Mutating an antibody Fv against a DUF3718 domain-containing protein

The target is a DUF3718 domain-containing protein from Paraglaciecola: MKKIIIGSIITAGILLTGSAQAKYIDKNTEANLVKICEAIKSNSRIRLNLAIEDSGITAKAVSKGLVCNGYDPVTFAIINKAQNTAKFMARKGNVDYEALLAKL

The starting Fv, with VH and VL each numbered sequentially: VH: QVQLVQSGAEVKKPGASVKVSCKGSGYTFDKDPIHWVRQAPGQRLEWIGEIIIVVGLTKYNQKFKGRVTLTVDISASTAYMELSSLRSEDTAVYYCARGDLGPSLGRLLDIWGQGTLVTVSS VL: DVVMTQSPLSLPVTPGEPASISCRSSQSLGFFSVSKNLNWYLQKPGQSPQLLIYGASNRASGVPDRFSGSGSGTDFTLKISRVEAEDVGVYYCMQLFQTPRTFGQGTKVEIK

In silico complex, binder last:
């Protein structure tokens, strides 16, 4: 027996008004990007890696294109004191983390 | 009420420095970044920089490289912007504004101070 | 730096009529359709700017639903379905994709 769970509860970041069930493939992508930002904030490399894998987006593309509340992933991690996810995202984006910290 | 209150207008001579204060109230000051934006007469808004208070990280517009310093006094819930080597083209209204460290929805600059006019003239 | 270009720069409007403001960026403001790094601000006469729209299309708290934003990539639009007298002022777009944060030139909306 194959159980396919296609239904997603789509949540737009901090919005609680998204409780209605809808078939929005593009909104699943939005929810996945929010999950990546939350995983960065959590400082959990395991959670971050899983969120990126679930998104279907490469870690390199995330490092280059994702903006979390106006910040790139490495900066967002730093301002949330998330050293482990900061190093993870810096490595994926070919950012010299130690050189970046020296500019602080 | 959440608000940012800035110091009063200043008149300076070229070559001097100015330090504008921005006092936050009605929220937890030490979490959200403070941004600084200026507007010269008849010109667009221009971002100067930000200070991410929780970690003391500053980011500057390179246009102001070496002339601007952003600081904070957390115990006084006050941010400061100091601009040195003033020129006549630095005449502008200087605003502080609050950022947002919440989820990735991009609500930057959601609360603004009233502005501080800085006039640089001989 | 990302250059933001608004048009028109001046927009006289008869009350009750629609208004539309264009904002274009010199580079894409995100790789992903949902990562829209563009905010709109209104500066009413004699006032500080106020956040109107964030993330290209989300109205800030207290903003009437006659205001709507759309767009992605390099092209963004702010629409006012029926302009009211209180809507006069200068409208700015701002990109938040990278530092430095940059604004458009502003669009002055006024009643004719």
């Amino acid at each position: 027996m194959k159980k396919i769970i296609i239904g997603s509860i789509i949540t737009a970041g901090i919005l609680l008004t998204g409780s209605a069930q809808a078939k929005y493939i593009d909104k699943n992508t939005e929810a996945n990007l929010v999950k990546i930002c939350e995983a960065i904030k959590s400082n959990s490399r395991i959670r971050l890696n899983l969120a990126i894998e679930d998104s279907g987006i490469t870690a390199k593309a995330v490092s280059k294109g994702l903006v979390c509340n106006g910040y790139d992933p490495v900066t967002f991690a730093i301002i949330n004191k998330a050293q482990n996810t900061a190093k993870f995202m810096a490595r994926k984006g070919n950012v010299d983390y130690e050189a970046l910290l020296a500019k602080l | 009420q959440v608000q940012l209150v800035q110091s009063g207008a200043e008149v300076k001579k070229p070559g001097a420095s100015v330090k504008v204060s921005c006092k936050g109230s009605g929220y937890t000051f030490d979490k959200d970044p403070i941004h600084w934006v200026r507007q010269a007469p008849g010109q667009r808004l221009e971002w100067i920089g930000e200070i991410i208070i929780v970690v003391g990280l500053t980011k500057y517009n390179q246009k102001f490289k070496g002339r601007v310093t952003l600081t904070v006094d957390i115990s006084a819930s006050t941010a400061y912007m100091e601009l040195s080597s003033l020129r006549s083209e630095d005449t502008a209204v200087y605003y502080c504004a609050r950022g947002d460290l919440g989820p990735s929805l991009g609500r930057l600059l959601d609360i603004w101070g009233q502005g501080t006019l800085v006039t640089v003239s001989s | 730096d990302v250059v933001m270009t608004q048009s028109p720069l001046s927009l006289p409007v008869t009350p009750g009529e629609p208004a539309s403001i264009s904002c274009r960026s010199s580079q894409s403001l995100g790789f992903f359709s949902v990562s829209k790094n563009l905010n709109w601000y209104l500066q009413k006469p004699g006032q500080s700017p106020q956040l109107l729209i964030y993330g290209a299309s989300n109205r800030a708290s207290g903003v009437p639903d006659r205001f709507s934003g759309s767009g992605s990539g390099t092209d963004f639009t702010l629409k006012i379905s029926r302009v009211e007298a209180e809507d006069v002022g200068v409208y700015y777009c701002m990109q938040l994709f990278q530092t430095p944060r940059t604004f458009g030139q502003g669009t002055k909306v006024e009643i004719k």

Every structure and outcome here comes from computer prediction, and nothing is measured in a lab.

Q: The starting Fv has no reliably predicted position on the target, so its contacts are unknown. What happens with VH I52W in CDR-H2 and VL V34N in CDR-L1?

A: Predicted affinity is lower. With a bulkier side chain in one loop and a more polar one in the other, placement stays uncertain, and no contacts explain the drop.

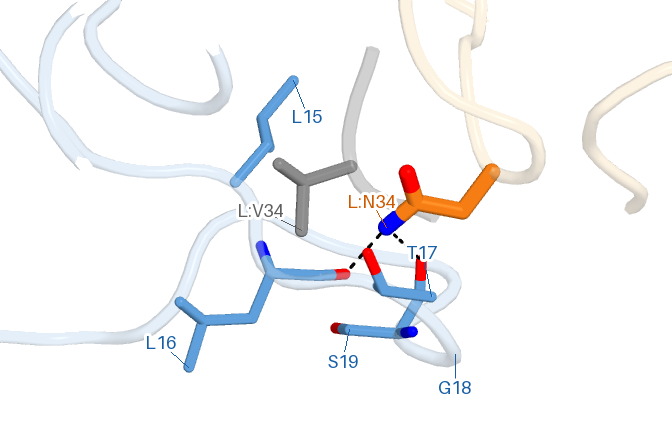
VL V34N near target L15 to S19, with the parent laid onto the mutant's pose, the old side chain in gray, the new in orange and target residues in blue. Here and below, any dashes link polar atoms that lie close in one sampled model; only those that persist from model to model count as bonds in the text.

Q: What about adding negative charges, with VH P33E in CDR-H1 and VL N37D in CDR-L1?

A: The pair is expected to hurt. The Fv still finds no definite site, so we cannot blame any particular charge on the target.

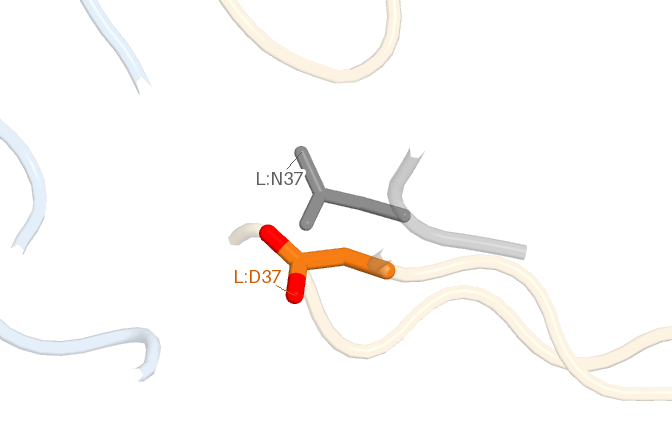
VL N37D, overlaid on the parent, with no target residue near enough to draw.

Q: Suppose polar side chains become hydrophobic, with VH H35I in CDR-H1 and VH E50W in CDR-H2?

A: This mutant ranks worse than the parent sequence, with no trustworthy interface to tell us why.

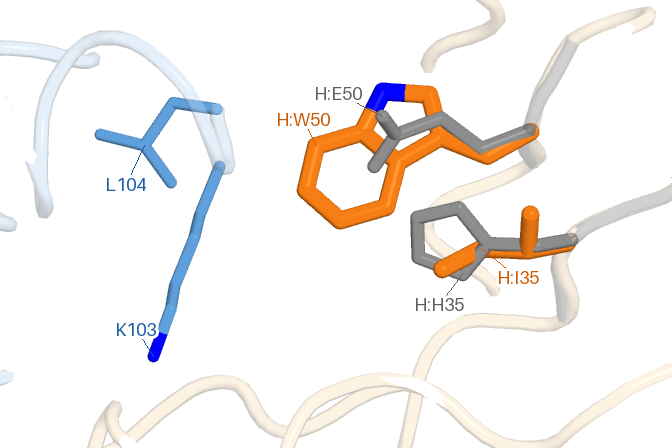
VH E50W and H35I, overlaid on the parent, near target K103 and L104.

Q: And the reverse, hydrophobic to polar, with VL F32Q in CDR-L1 and VL L96E in CDR-L3?

A: The Fv is predicted to bind more weakly. Its position remains unsettled and the cause unclear.

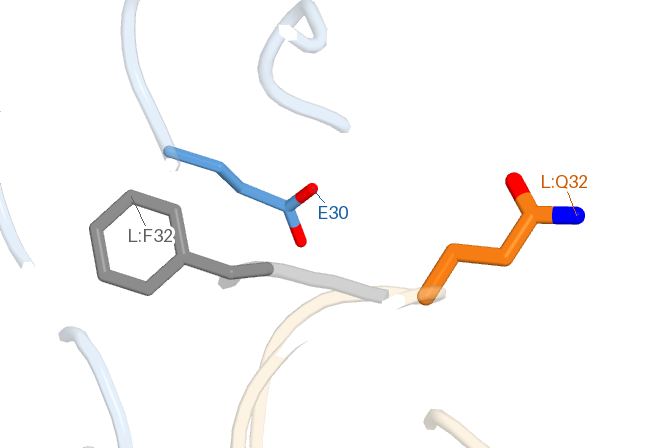
VL F32Q, overlaid on the parent, near target E30.

Q: Moving to CDR-H3, what do VH D100H and S104E do?

A: Predicted affinity is about the same, and the parent sequence stays. VH H100 grazes target N69, while VH E104 finds no lasting partner, perhaps too little contact to matter.

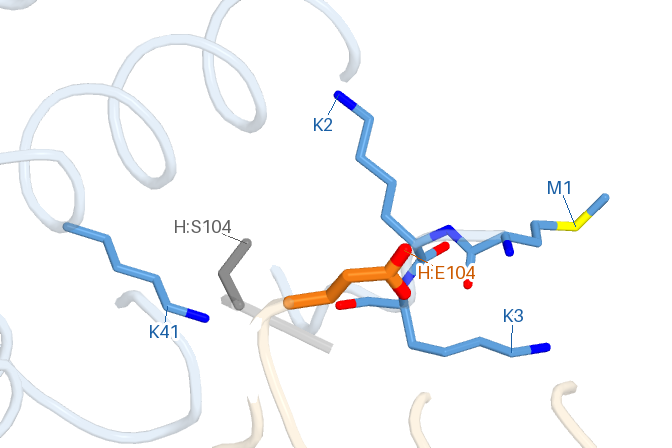
VH S104E, overlaid on the parent, near target M1, K2, K3 and K41.

Q: What if leucines in that loop turn aromatic, with VH L101W and L105F?

A: This is predicted to impair binding. The rings add hydrophobic surface, but yield no dependable placement to interpret.

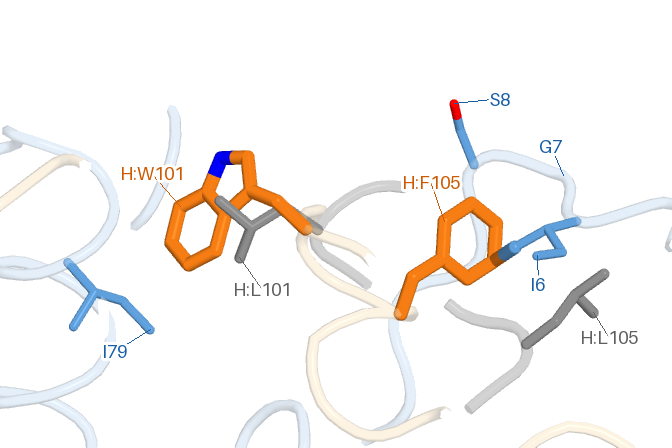
VH L101W and L105F, overlaid on the parent, near target I6, G7, S8 and I79.

Q: How does VH L101Y fare alongside the framework mutation VL Y54W?

A: The combination ranks worse. Here too, the complex is too uncertain to supply a reason.

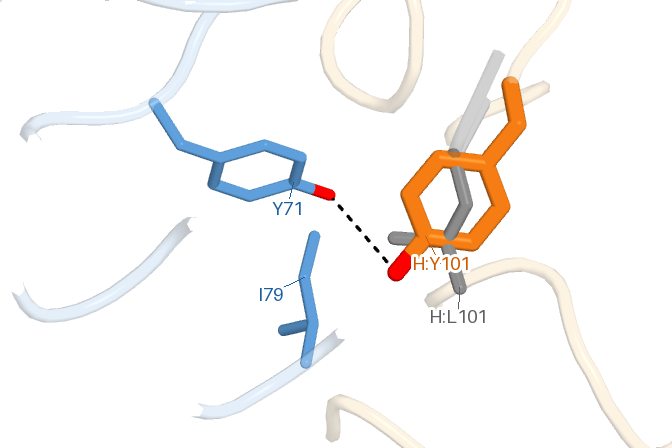
VH L101Y, overlaid on the parent, near target Y71 and I79.

Q: VH R107Q removes a positive charge from CDR-H3, and VL T99V removes a hydroxyl from CDR-L3. What do you expect?

A: Predicted affinity is far higher, and both mutations enter the parent sequence. VH Q107 hydrogen-bonds to the backbone of target N69 and to target Y71, and also rests against that tyrosine. Its neutral amide can both donate and accept hydrogen bonds, which plausibly suits this target loop better than arginine does. VL V99 makes no consistent contact, but neither mutation is tested alone, so we cannot divide the credit.

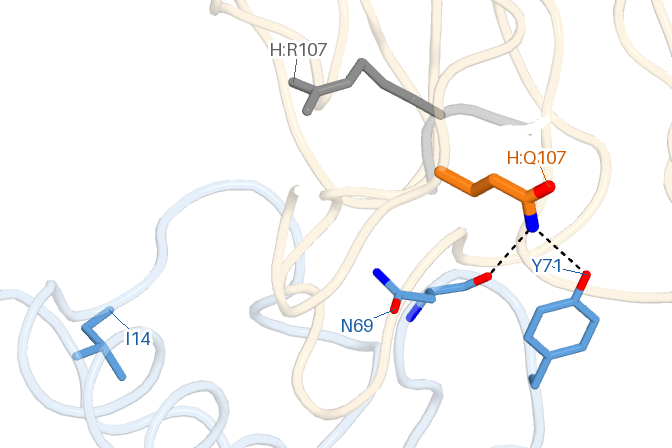
VH R107Q with target I14, N69 and Y71.

Q: VH L101 now lies against target N69, while VH P103 has no stable contact. What follows from VH L101F and P103N?

A: The mutant is predicted to bind far more weakly. VH F101 reaches target N69, Y71 and I79, and VH N103 brushes target K2. However, the Fv shifts, and VH L105 loses its packing with target V34 and its backbone hydrogen bond with target N69. Those losses probably outweigh the ring's new contacts.

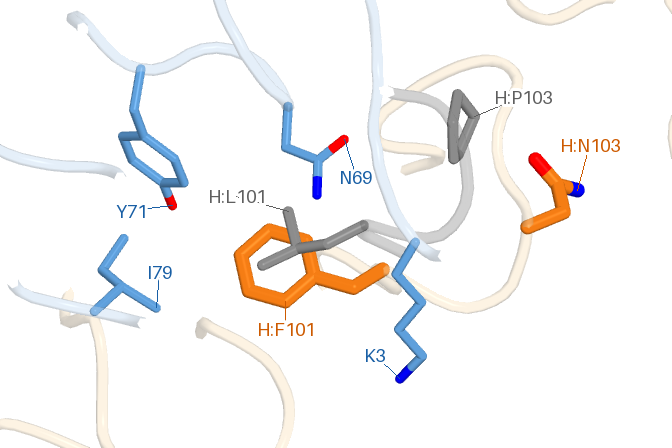
VH L101F and P103N with target K3, N69, Y71 and I79.

Q: VH L101 touches target N69, and VL F97 in CDR-L3 touches target V67. What about VH L101T with VL F97Y?

A: This ranks far worse. VL Y97 keeps the valine contact and hydrogen-bonds to the backbone of target G65, but the shorter VH T101 scarcely reaches target N69. The Fv moves, and the VH G106 backbone loses its hydrogen bond to that asparagine. A loosened hold there is a likely cause.

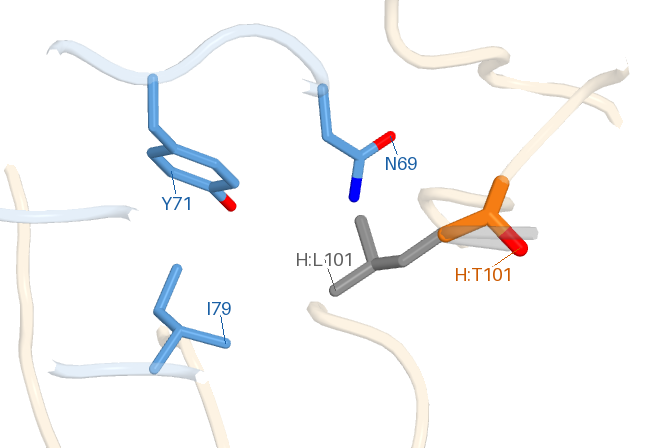
VH L101T with target N69, Y71 and I79.

Q: VH L105 sits against target V34 and C37 and pairs backbone to backbone with target N69. VL K36 in CDR-L1 has no regular partner. What do VH L105V and VL K36R bring?

A: Predicted affinity is lower. VL R36 forms a salt bridge with target E30 and VH V105 keeps the packing, but the Fv shifts and the backbone pairing disappears. Valine branches close to the main chain, which may disturb that geometry.

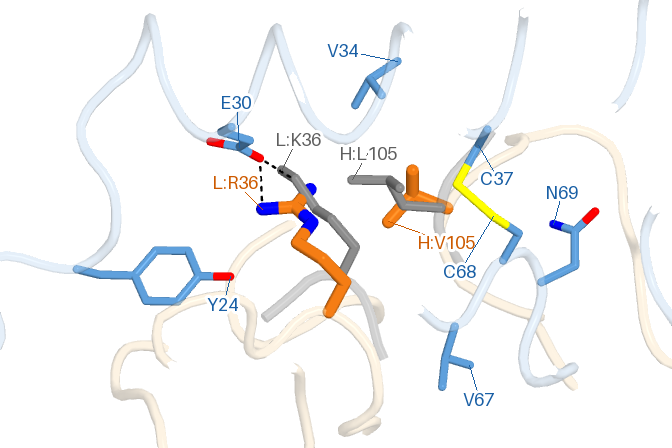
VH L105V and VL K36R with target residues including E30, V34, C37 and N69.

Q: Neither VH P103 nor VH L108 touches the target consistently. What happens with VH P103N and L108Y?

A: The pair is predicted to improve binding, and both join the parent sequence. The VH N103 backbone hydrogen-bonds to target N69, while VH Y108 has no persistent contact. Elsewhere, VH S104 settles against target C37 and E38, and VH V55 against target I79. Replacing proline frees a backbone NH and may let the loop fit more closely. Yet VH P103N also appears in the much poorer mutant with VH L101F, so context seems to matter, and VH Y108 may contribute indirectly.

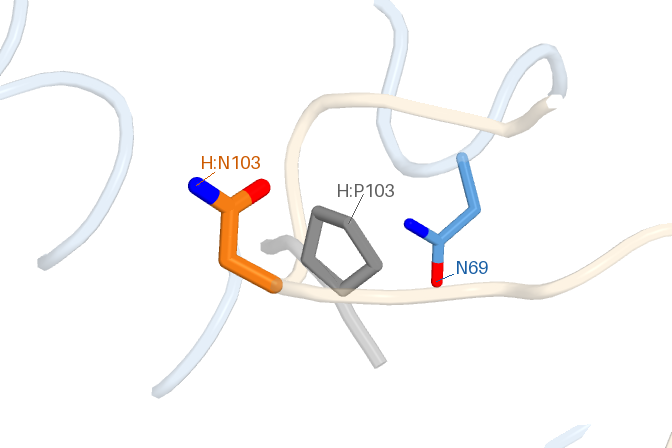
VH P103N with target N69.

Q: VH S104 contacts target C37 and E38, hydrogen-bonding to the latter, and VH L105 contacts target L33 and V34. Both backbones bond to target N69. What about VH S104F and L105W?

A: These are expected to hurt. VH F104 adds target F76 but loses the bond to target E38 and part of its bonding to target N69. VH W105 retains only target V34. Although VL F32 gains target L33, VH V55 leaves target I79, and VL F31 leaves target V62 and L66. Together the rings may be too bulky to preserve the surrounding fit.

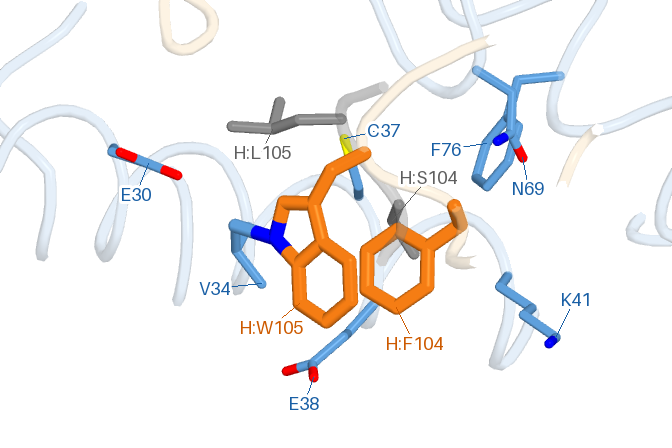
VH S104F and L105W with target residues including V34, C37, E38, N69 and F76.

Q: VH L101 lies against target N69 and bonds to it through its own backbone, while VL L96 just skims target G70. How do VH L101F and VL L96M compare?

A: Predicted binding is essentially unchanged, so neither is kept. VH F101 retains the packing without the hydrogen bond, and VL M96 remains marginal. VH N103 trades its bond to target N69 for one to target E30, VH L105 gains backbone pairing with target G70, and VH S104 loses its packing. Gains and losses may cancel, and phenylalanine at VH 101 appears tolerable in this setting.

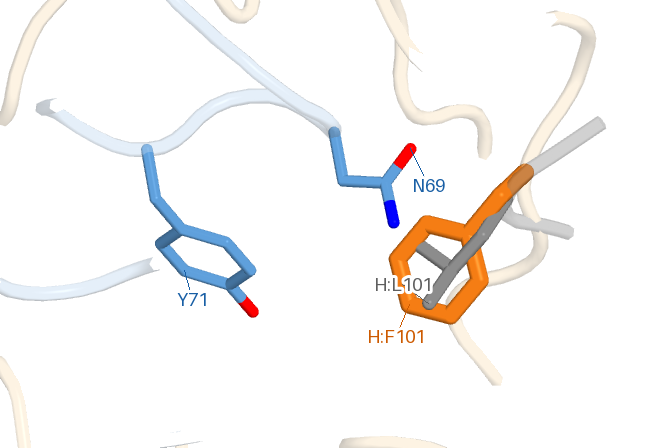
VH L101F with target N69 and Y71.

Q: VH L57 in CDR-H2 touches target L104, and VH S104 engages target C37, E38 and N69. What comes of VH L57F and S104L?

A: The mutant ranks about level, and the parent sequence stays. VH F57 adds target L100. VH L104 adds target F76 but gives up the same hydrogen bonds as phenylalanine does there. VH L105 loses its backbone pairing with target N69, VH Q107 its packing there, and VL K36 its packing against target E30. Extra hydrophobic contact may merely offset these losses.

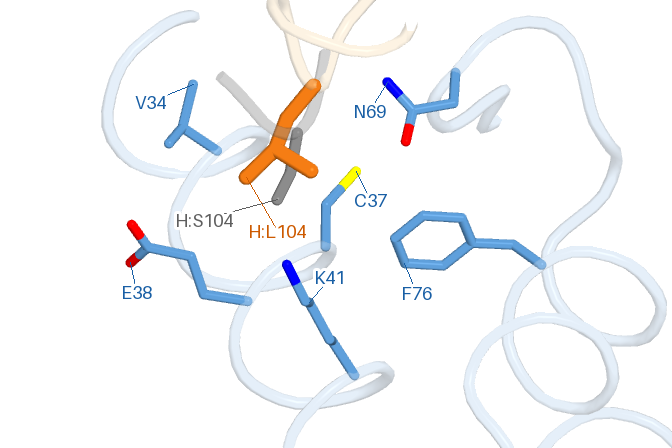
VH S104L with target V34, C37, E38, K41, N69 and F76.

The best design overall carries VH P103N, R107Q and L108Y with VL T99V. It has a confidently modelled interface and far higher predicted affinity than the start.

Its sequence is: VH: QVQLVQSGAEVKKPGASVKVSCKGSGYTFDKDPIHWVRQAPGQRLEWIGEIIIVVGLTKYNQKFKGRVTLTVDISASTAYMELSSLRSEDTAVYYCARGDLGNSLGQYLDIWGQGTLVTVSS VL: DVVMTQSPLSLPVTPGEPASISCRSSQSLGFFSVSKNLNWYLQKPGQSPQLLIYGASNRASGVPDRFSGSGSGTDFTLKISRVEAEDVGVYYCMQLFQVPRTFGQGTKVEIK

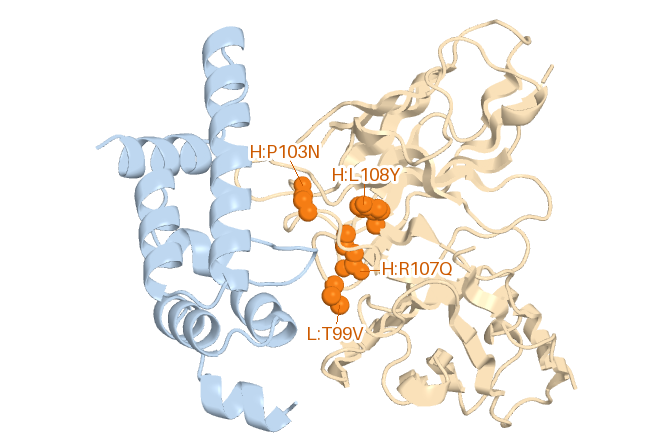
The whole final complex, with the target pale blue, the Fv pale orange and the mutated side chains as orange spheres.

So what does this target want? The predictions favor a CDR-H3 that hydrogen-bonds to target N69 through the backbone of VH L101 and of VH N103 to G106. They favor an amide at VH 107 to reach target N69 and Y71, a small polar serine at VH 104 beside target E38, and leucine at VH 105 against the helix bearing target L33 and V34.

Around this center, target Y71 takes a hydrogen bond from VH E50 and packing from VH I52 and K59, while VL R101 bonds to the backbone of target G70. Aliphatic VH V55 and L57 meet target I79 and L104. Aromatic VL F31 and F32 cover a hydrophobic patch around target I57, VL F97 covers target V67, and positive VL K36 pairs with target E30. These roles rest on modelled contacts, since no mutant isolates a position.

The predictions disfavor combinations that shift the Fv from this arrangement, or that replace VH L105 with valine or an aromatic residue. A new ring contact or salt bridge brings no expected gain when it comes at the cost of backbone hydrogen bonding to target N69.